# Shaping a nanobody against a Thermocrinis YbbR-like domain

The nanobody covers a surface of exposed strands and neighbouring helical segments on its target, a YbbR-like domain-containing protein from Thermocrinis. Every structure and binding effect described here is computed, and none is measured.

Target sequence: MLRKLFLEDLHYKALALIIGFLFWFAVNFGTKSVISIEKELEIRNTEQKYTYKLSRKKVRMKIAFIERLVSTDMIDRVKPFVDVRGLPAGKHTLKVQVSNPYKLLISLEKLAPEEVEVYVVETPQRGE

Starting nanobody: QVQLQESGGGLVQAGGSLRLSCAKSGRTSSNNPMGWFRQAPGKEREFVAAIFPSGSITNYADSVKGRFTILRDKGMNTAYLQMNSLEPEDTAVYYCAADVILSTTGSEADFWGQGTQVTVSS

The predicted pose of the binder on its target:
């Protein structure tokens, strides 16, 4: 009899703890910080026979995240790049892409510039 | 739009301590990192420390790590730089900065204070 009433109160007490934790969590982790970072643009999938030159070397990214869930190491791994796979010699306009291994925790709000020009030049070969 | 007022600079003996403060005022559209930079005579301005909007993440230059502590009062838009174990090479004009931009080649900022002189005598 007393044990049965205690077990019913236990479900209510467990629910209250869950609600209390969710409220505490929302208060402490519920806001995002928005910051700007600037990084050098990476050139990915290069070929040794070519030299690549960028019109812009740096890209500014505006990212949003909850500070308590994110470290500087995680922010450092968010990297802008262009993919030059299969591009022939000449001038190309490419979209800036972002490598973000933490898409659940760090969201990209803005990217500037969104496109860059890449100049692909055959690398001079010395005799042999 | 954003105005920064530094205070707390002065003359201190080597091994001493100072606390700088910086009040941010004016219209701000977002909470961005605040920080401190310094410029010694004849040298380029260098990054010292930054603190993120909630105060949970801090970043320090290697030359000051372990000696300097950056703090932020969220309710007052005020950042503090506690400088301990000061050395003569810490002598510089210290600038408060707002909207600090973290960069792989060095940190930058969009808004700057007028600077406060810190002089460390041996």
């Amino acid at each position: 009899m007393l044990r049965k009433l205690f077990l019913e109160d236990l479900h209510y007490k467990a629910l209250a703890l869950i609600i209390g934790f969710l409220f505490w969590f929302a208060v402490n982790f519920g806001t995002k910080s928005v910051i700007s970072i600037e990084k050098e643009l990476e050139i990915r999938n290069t070929e040794q026979k070519y030299t690549y030159k960028l019109s812009r070397k740096k890209v500014r990214m505006k990212i949003a995240f909850i500070e308590r869930l994110v470290s500087t190491d995680m922010i450092d791994r968010v990297k802008p790049f262009v993919d030059v796979r299969g591009l022939p010699a000449g001038k190309h306009t490419l979209k800036v892409q972002v490598s973000n291994p933490y898409k659940l925790l760090i969201s990209l709000e803005k990217l500037a510039p969104e496109e860059v020009e890449v100049y692909v030049v055959e690398t001079p070969q010395r005799g042999e | 739009q954003v105005q920064l007022q530094e205070s707390g600079g002065g003359l201190v003996q080597a091994g001493g301590s100072l606390r700088l403060s910086c009040a941010k005022s004016g219209r701000t559209s977002s909470n961005n990192p605040m920080g401190w930079f310094r410029q010694a005579p004849g040298k380029e301005r260098e990054f010292v420390a930054a603190i993120f909007p909630s105060g949970s993440i801090t970043n320090y230059a290697d030359s000051v790590k372990g000696r300097f502590t950056i703090l932020r009062d969220k309710g007052m838009n005020t950042a503090y730089l506690q400088m301990n174990s000061l050395e003569p090479e810490d002598t510089a004009v210290y600038y408060c900065a707002a909207d600090v931009i973290l960069s792989t080649t060095g940190s930058e900022a969009d808004f700057w204070g007028q600077g406060t002189q810190v002089t460390v005598s041996s």

Residues are numbered sequentially along each chain, without an antibody numbering scheme, and belong to the nanobody unless labelled as the target's. At the start, the CDR1 loop rests on target I35, CDR2 gathers around target E67, and CDR3 runs beside target S36 to E38. Each step alters the incumbent, the best design so far, and is compared with it.

## CDR2 and its neighbouring loops

Step 1 makes G55→S and T105→I. G55 grazes target E67, while T105 hydrogen-bonds to target K58. The variant is predicted to bind worse, and no reliable binding mode emerges. Isoleucine lacks threonine's hydroxyl, and serine restricts a backbone that glycine leaves flexible, so either could be responsible.

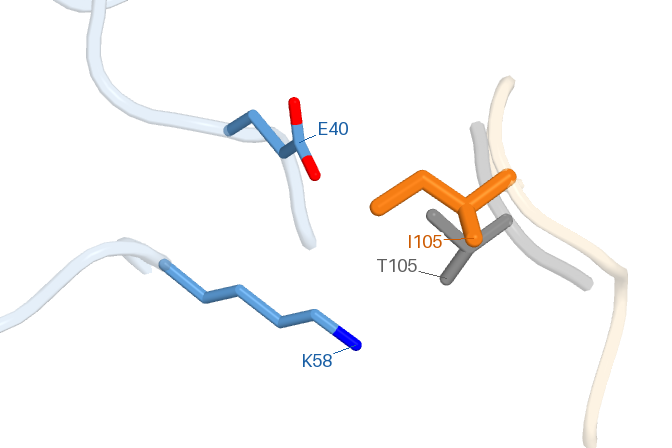
T105→I beside target E40 and K58, with the old side chain gray, the new one orange and target residues blue. Each close-up shows one of several predicted models, with close polar atoms joined by dashes; the text goes by what most predictions agree on, which may be fewer bonds.

Step 2 combines F52→Y, S56→V and T104→Y. F52 lies against target I35, F65, E67 and I75, the S56 backbone bonds to target E67, and T104 brushes target E38. Predicted binding is reduced, with the nanobody's placement uncertain. One possibility is that tyrosine's hydroxyl suits the largely nonpolar patch under position 52 poorly.

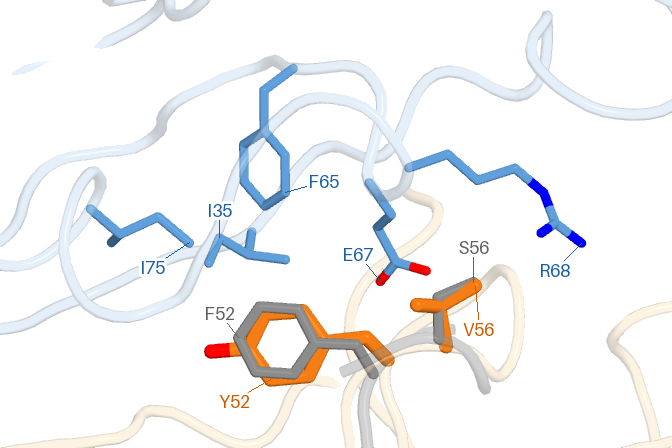
F52→Y and S56→V with target I35, F65, E67, R68 and I75.

Step 3 tries M34→F, P53→G and I101→F. M34 has no lasting contact, P53 rests on target S33, and I101 sits against target S36, I37 and R60. This design scores below the incumbent and has no dependable pose. A ring may crowd position 101, or glycine may loosen CDR2.

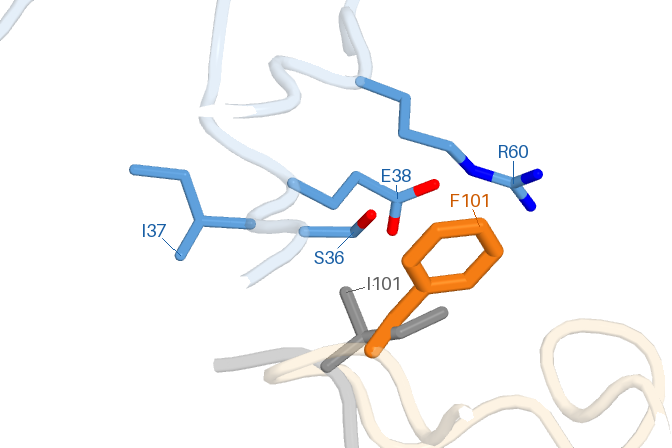
I101→F with target S36, I37, E38 and R60.

Step 4 introduces P53→R, S54→E and S56→R. P53 touches target S33, and both serines bond to target E67 through their backbones, S54 through its side chain too. Predicted binding is essentially unchanged, so the starting design stays. All three new residues make backbone hydrogen bonds to target E67, and N31 gains a bond to the backbone of target K32. However, the serine side-chain bond is gone and R56 sits near the like-charged target R68, so gains and costs may cancel.

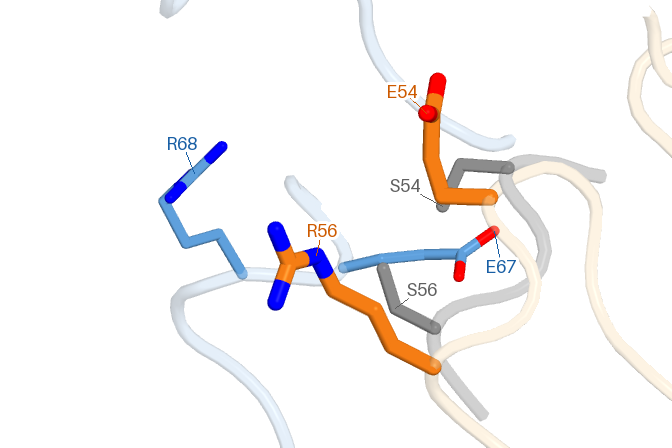
S56→R and S54→E with target E67 and R68.

Step 5 makes N31→E, F52→L and P53→R. N31 barely reaches target V34, F52 covers target I35, F65, E67 and I75, and P53 meets target S33. The result is predicted to bind better and becomes the incumbent. L52 keeps the old contacts except target I75, and E31 lightly touches target K32 to I35. R53 lies against target T31 and bonds to target E67 through its backbone, while I101 loses target R60. Replacing proline frees a backbone NH, which plausibly helps, although R53 also appears in the neutral step 4.

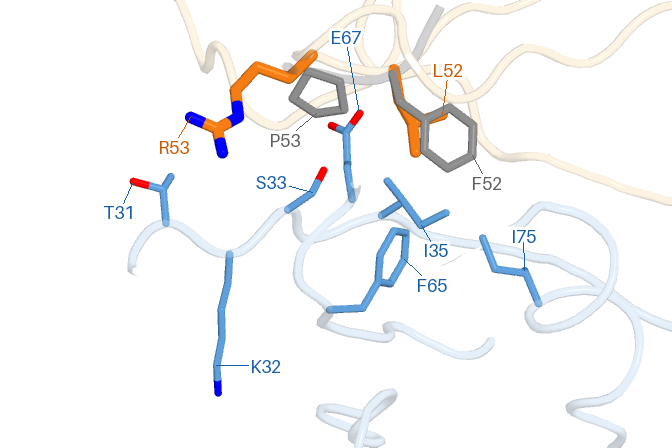
F52→L and P53→R among target T31, K32, S33, I35, F65, E67 and I75.

## CDR3 and the target's strands

Step 6 tests L52→I, I101→T and T105→K. L52 contacts target I35, F65 and E67, and I101 contacts target S36 and I37. T105 rests on target E40 and bonds to target K58. Predicted binding is greatly reduced, and the complex is poorly defined. Threonine offers less nonpolar surface than isoleucine, and the new lysine could repel target K58.

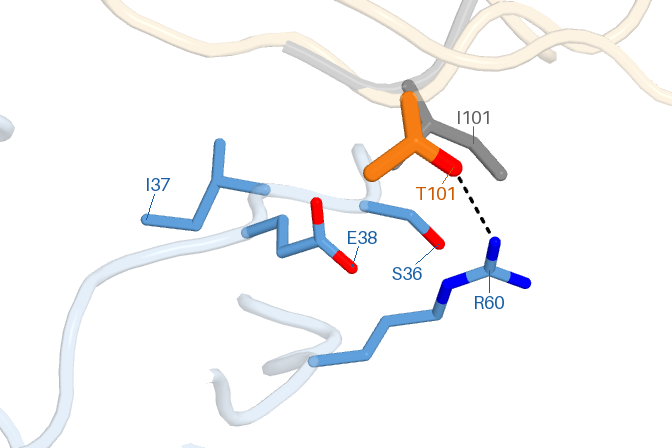
I101→T with target S36, I37, E38 and R60.

Step 7 brings L52→T, I101→V and L102→I. L52 and I101 start from the same contacts, and L102 pairs its backbone with target S36 and E38. The variant scores far below the incumbent, without a credible pose. These modest substitutions shorten two side chains and move the branch point of another, which may spoil a close fit.

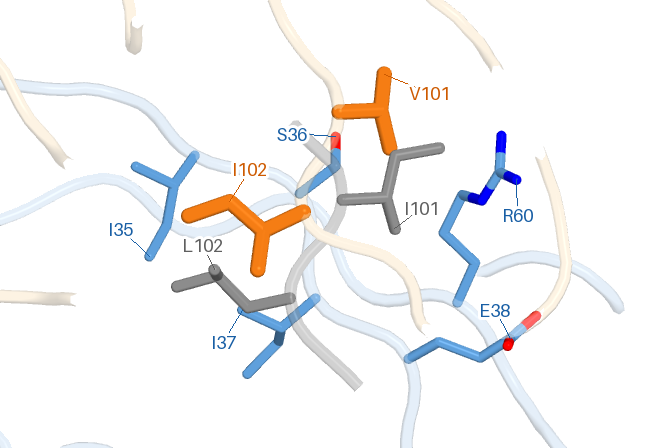
I101→V and L102→I beside target I35 to E38 and R60.

In step 8, P33→F replaces a residue resting on target I35, and T105→D replaces the partner of target E40 and K58. The design is predicted to bind much worse, and its position is unresolved. Aspartate might attract target K58 but would also face the acidic target E40, while phenylalanine is much bulkier than proline.

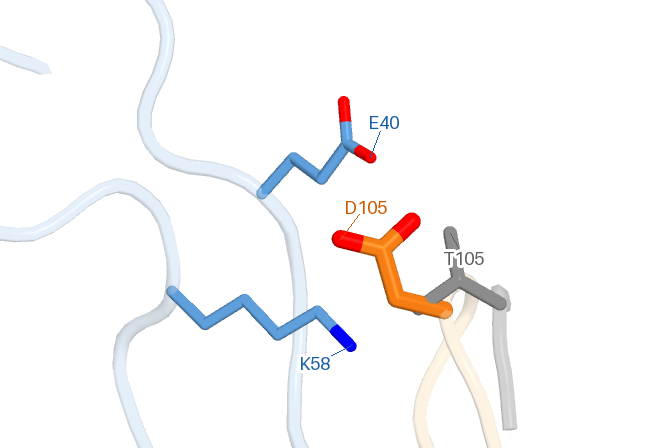
T105→D near target E40 and K58, with the variant laid onto the earlier design's pose.

Step 9 pairs N59→V with V100→I. N59 has no persistent contact, and V100 only skims target S36. Predicted binding improves, and both changes are carried forward. The new residues touch the target no more than the old ones, though I101 regains target R60. Direct contacts explain little here, and better support for the loops is only a guess.

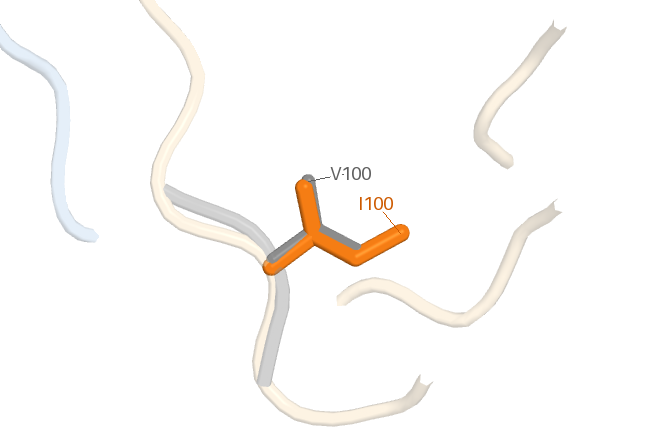
V100→I, with no target residue close enough to draw.

Step 10 makes L102→R, S103→K and S107→Y. L102 pairs its backbone with target S36 and E38, S103 hydrogen-bonds to target E38, and S107 has no regular partner. This variant scores far above the incumbent and replaces it.

R102 preserves the backbone pairing, lies against target T72 and forms a salt bridge with target D76. K103 forms a salt bridge with target E38 despite the nearby target K58, while Y107 makes no lasting contact. Elsewhere, E31 settles against target V34, and S56 and I57 gain backbone bonds to target E67. P33 and L52 lose their packing on target I35, and T105 loses its bond to target K58. Matching positive side chains to the target's acidic ones probably drives the gain, though no change is tested alone.

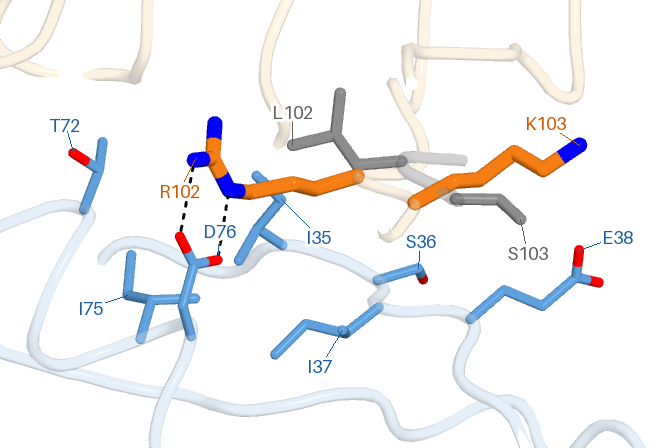
L102→R and S103→K with target I35 to E38, T72, I75 and D76.

## The turn around target E67

Step 11 tries L52→Y and S56→K. L52 lies on target F65 and E67, and S56 bonds to target E67 through both backbone and side chain. Predicted binding falls sharply. Y52 touches target I35 and F65 but leaves target E67, and K56 sits near the like-charged target R68. R53 and I57 lose their backbone bonds to target E67, and E31 loses its pairing with target V34. Since R56 is tolerated in step 4, charge alone is an unlikely explanation, and the tyrosine may be displacing the loop.

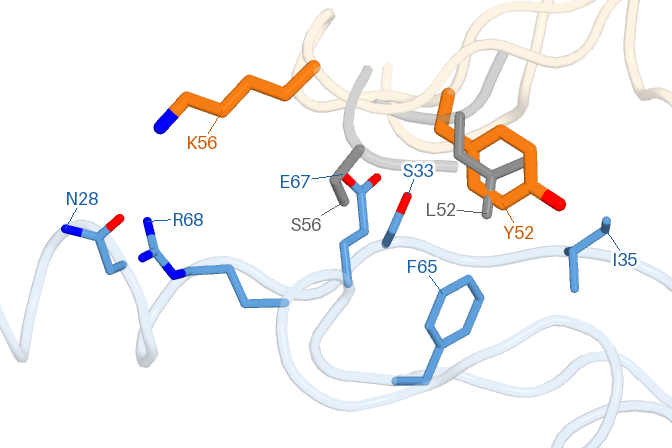
L52→Y and S56→K with target N28, S33, I35, F65, E67 and R68.

Step 12 makes S54→Y and G55→N. Both old residues bond to target E67 through their backbones, and S54 adds its hydroxyl. The variant is predicted to bind worse. Neither replacement keeps a stable contact. R53 now touches target S33, but L52 leaves target E67 and E31 leaves target V34. The turn may depend on glycine's flexibility, which would also fit step 1.

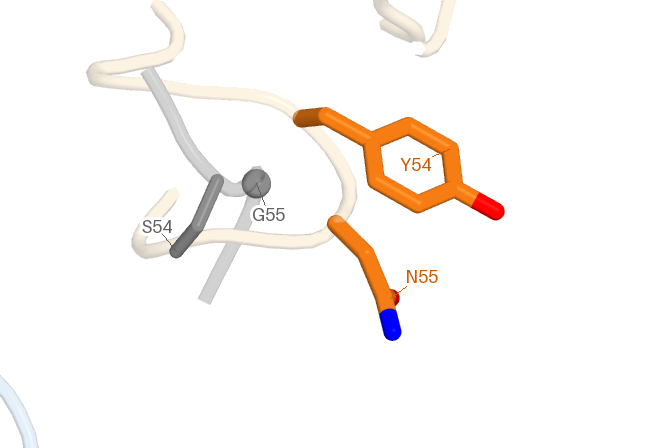
S54→Y and G55→N, with the old binder laid onto the new pose and no target residue close enough to draw.

## Contacts across the three loops

Step 13 combines S54→D, V59→W and R102→S. S54 bonds to target E67 and V59 grazes target T72. R102 pairs with the target strand and reaches target T72 and D76. The design scores far below the incumbent, and no convincing complex forms. Serine is too short and uncharged to keep the salt bridge, and aspartate may repel target E67, although glutamate at position 54 is tolerated in step 4.

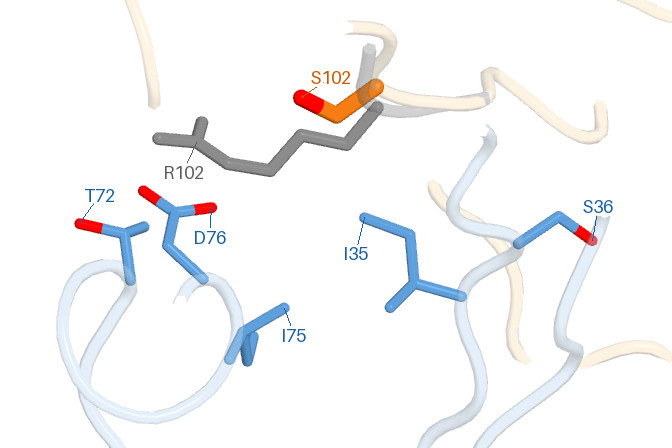
R102→S with target I35, S36, T72, I75 and D76, the variant laid onto the earlier design's pose.

Step 14 introduces P33→I, I101→D and R102→K. P33 brushes target V34 and I35, I101 rests on target S36 and R60, and R102 bridges to target D76. Predicted binding is much reduced, with no trustworthy pose. Lysine keeps the charge but lacks arginine's broad hydrogen-bonding group, and aspartate removes nonpolar surface. Neither can be singled out.

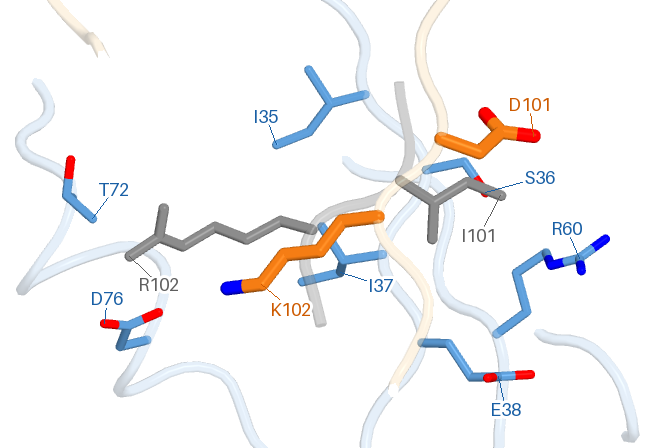
R102→K and I101→D with target I35 to E38, R60, T72 and D76.

Step 15 makes two conservative changes, I57→V and I101→L. I57 lies against target E67 and bonds to it through the backbone, while I101 touches target S36 and R60. The variant is predicted to bind far worse and finds no clear placement. Both positions stay hydrophobic, which suggests that exact shape matters at one or both.

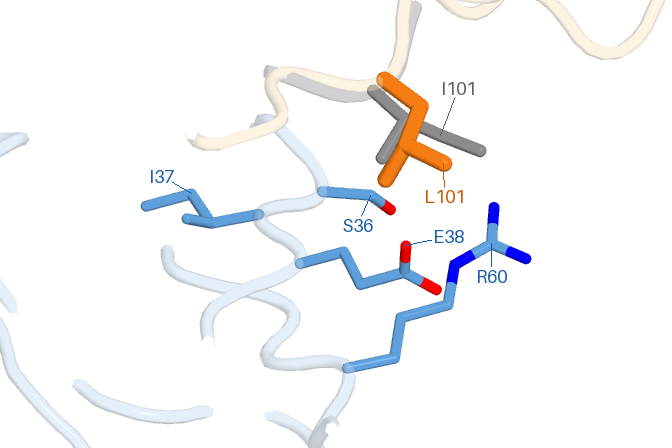
I101→L with target S36, I37, E38 and R60.

Step 16 tests S54→K, I57→N and D110→F. S54 and I57 hold target E67, and D110 forms a salt bridge with target R60. The result scores far below the incumbent, and its binding mode is uncertain. Phenylalanine cannot make that bridge, and the other changes may disturb the CDR2 turn.

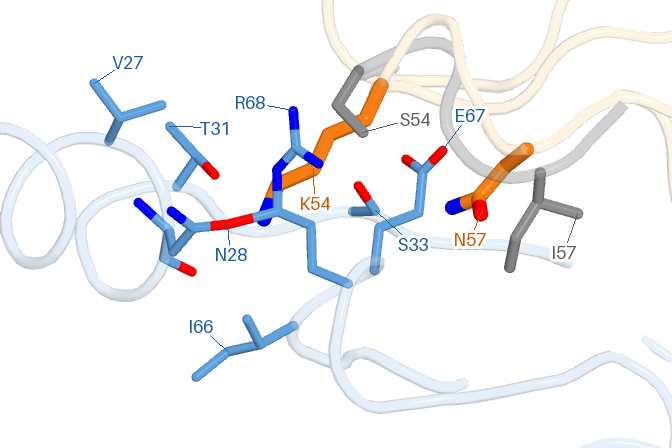
I57→N and S54→K near target T31, S33, I66, E67 and R68, with the variant laid onto the earlier design's pose.

Step 17 makes E31→R, I57→P and I100→W. E31 forms a salt bridge with target K32 and pairs its backbone with target V34. I57 bonds to target E67, and I100 skims target I35 and S36. Predicted binding drops steeply. R31 keeps the pairing and bridges to target E109 instead, and W100 gains a backbone bond to target S36. But P57 hardly reaches target E67, S56 loses its bonds there, and R102 leaves target T72. Proline has no backbone NH to donate, so a disrupted turn is a likely contributor.

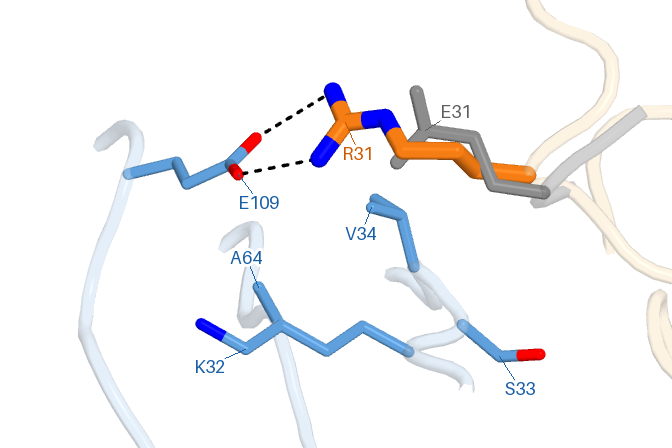
E31→R with target K32, S33, V34, A64 and E109.

## The interface as a whole

The best design comes from step 10 and carries N31→E, F52→L, P53→R, N59→V, V100→I, L102→R, S103→K and S107→Y. It is predicted to bind far better than the starting nanobody, with a confidently modelled interface.

Final sequence: QVQLQESGGGLVQAGGSLRLSCAKSGRTSSENPMGWFRQAPGKEREFVAAILRSGSITVYADSVKGRFTILRDKGMNTAYLQMNSLEPEDTAVYYCAADIIRKTTGYEADFWGQGTQVTVSS

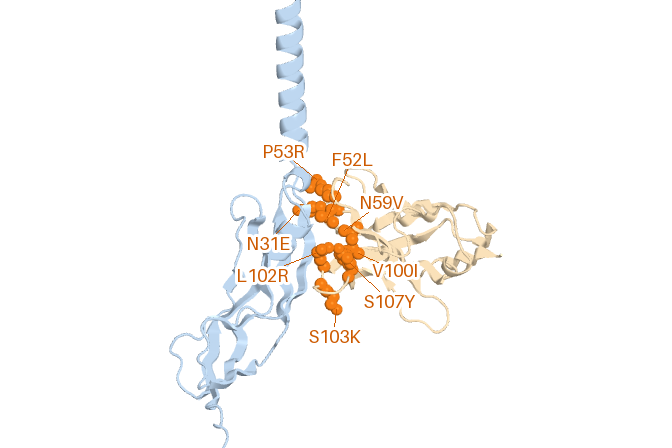
The final complex, with the target pale blue, the binder pale orange and side chains that differ from the start as orange spheres.

The predictions favor a binder that holds this target through backbone hydrogen bonds, supported by complementary charges. In CDR2, positions 53 to 57 surround target E67. The preferred turn has arginine at 53, small hydroxyl side chains at 54 and 56, glycine at 55 and isoleucine at 57, with leucine at 52 lying on target F65.

In CDR3, the predictions favor isoleucine at 101 and an arginine at 102 that pairs with the target strand while reaching target D76. Lysine at 103 meets target E38, and aspartate at 110 meets target R60. In CDR1, glutamate at 31 complements target K32 and pairs with target V34.

Because changes always come in groups, these preferences are inferences. The predictions argue against tyrosine at 52, proline within the CDR2 turn, and replacing G55 or I101, even with a similar residue. They also discourage giving up the salt bridges of R102 and D110.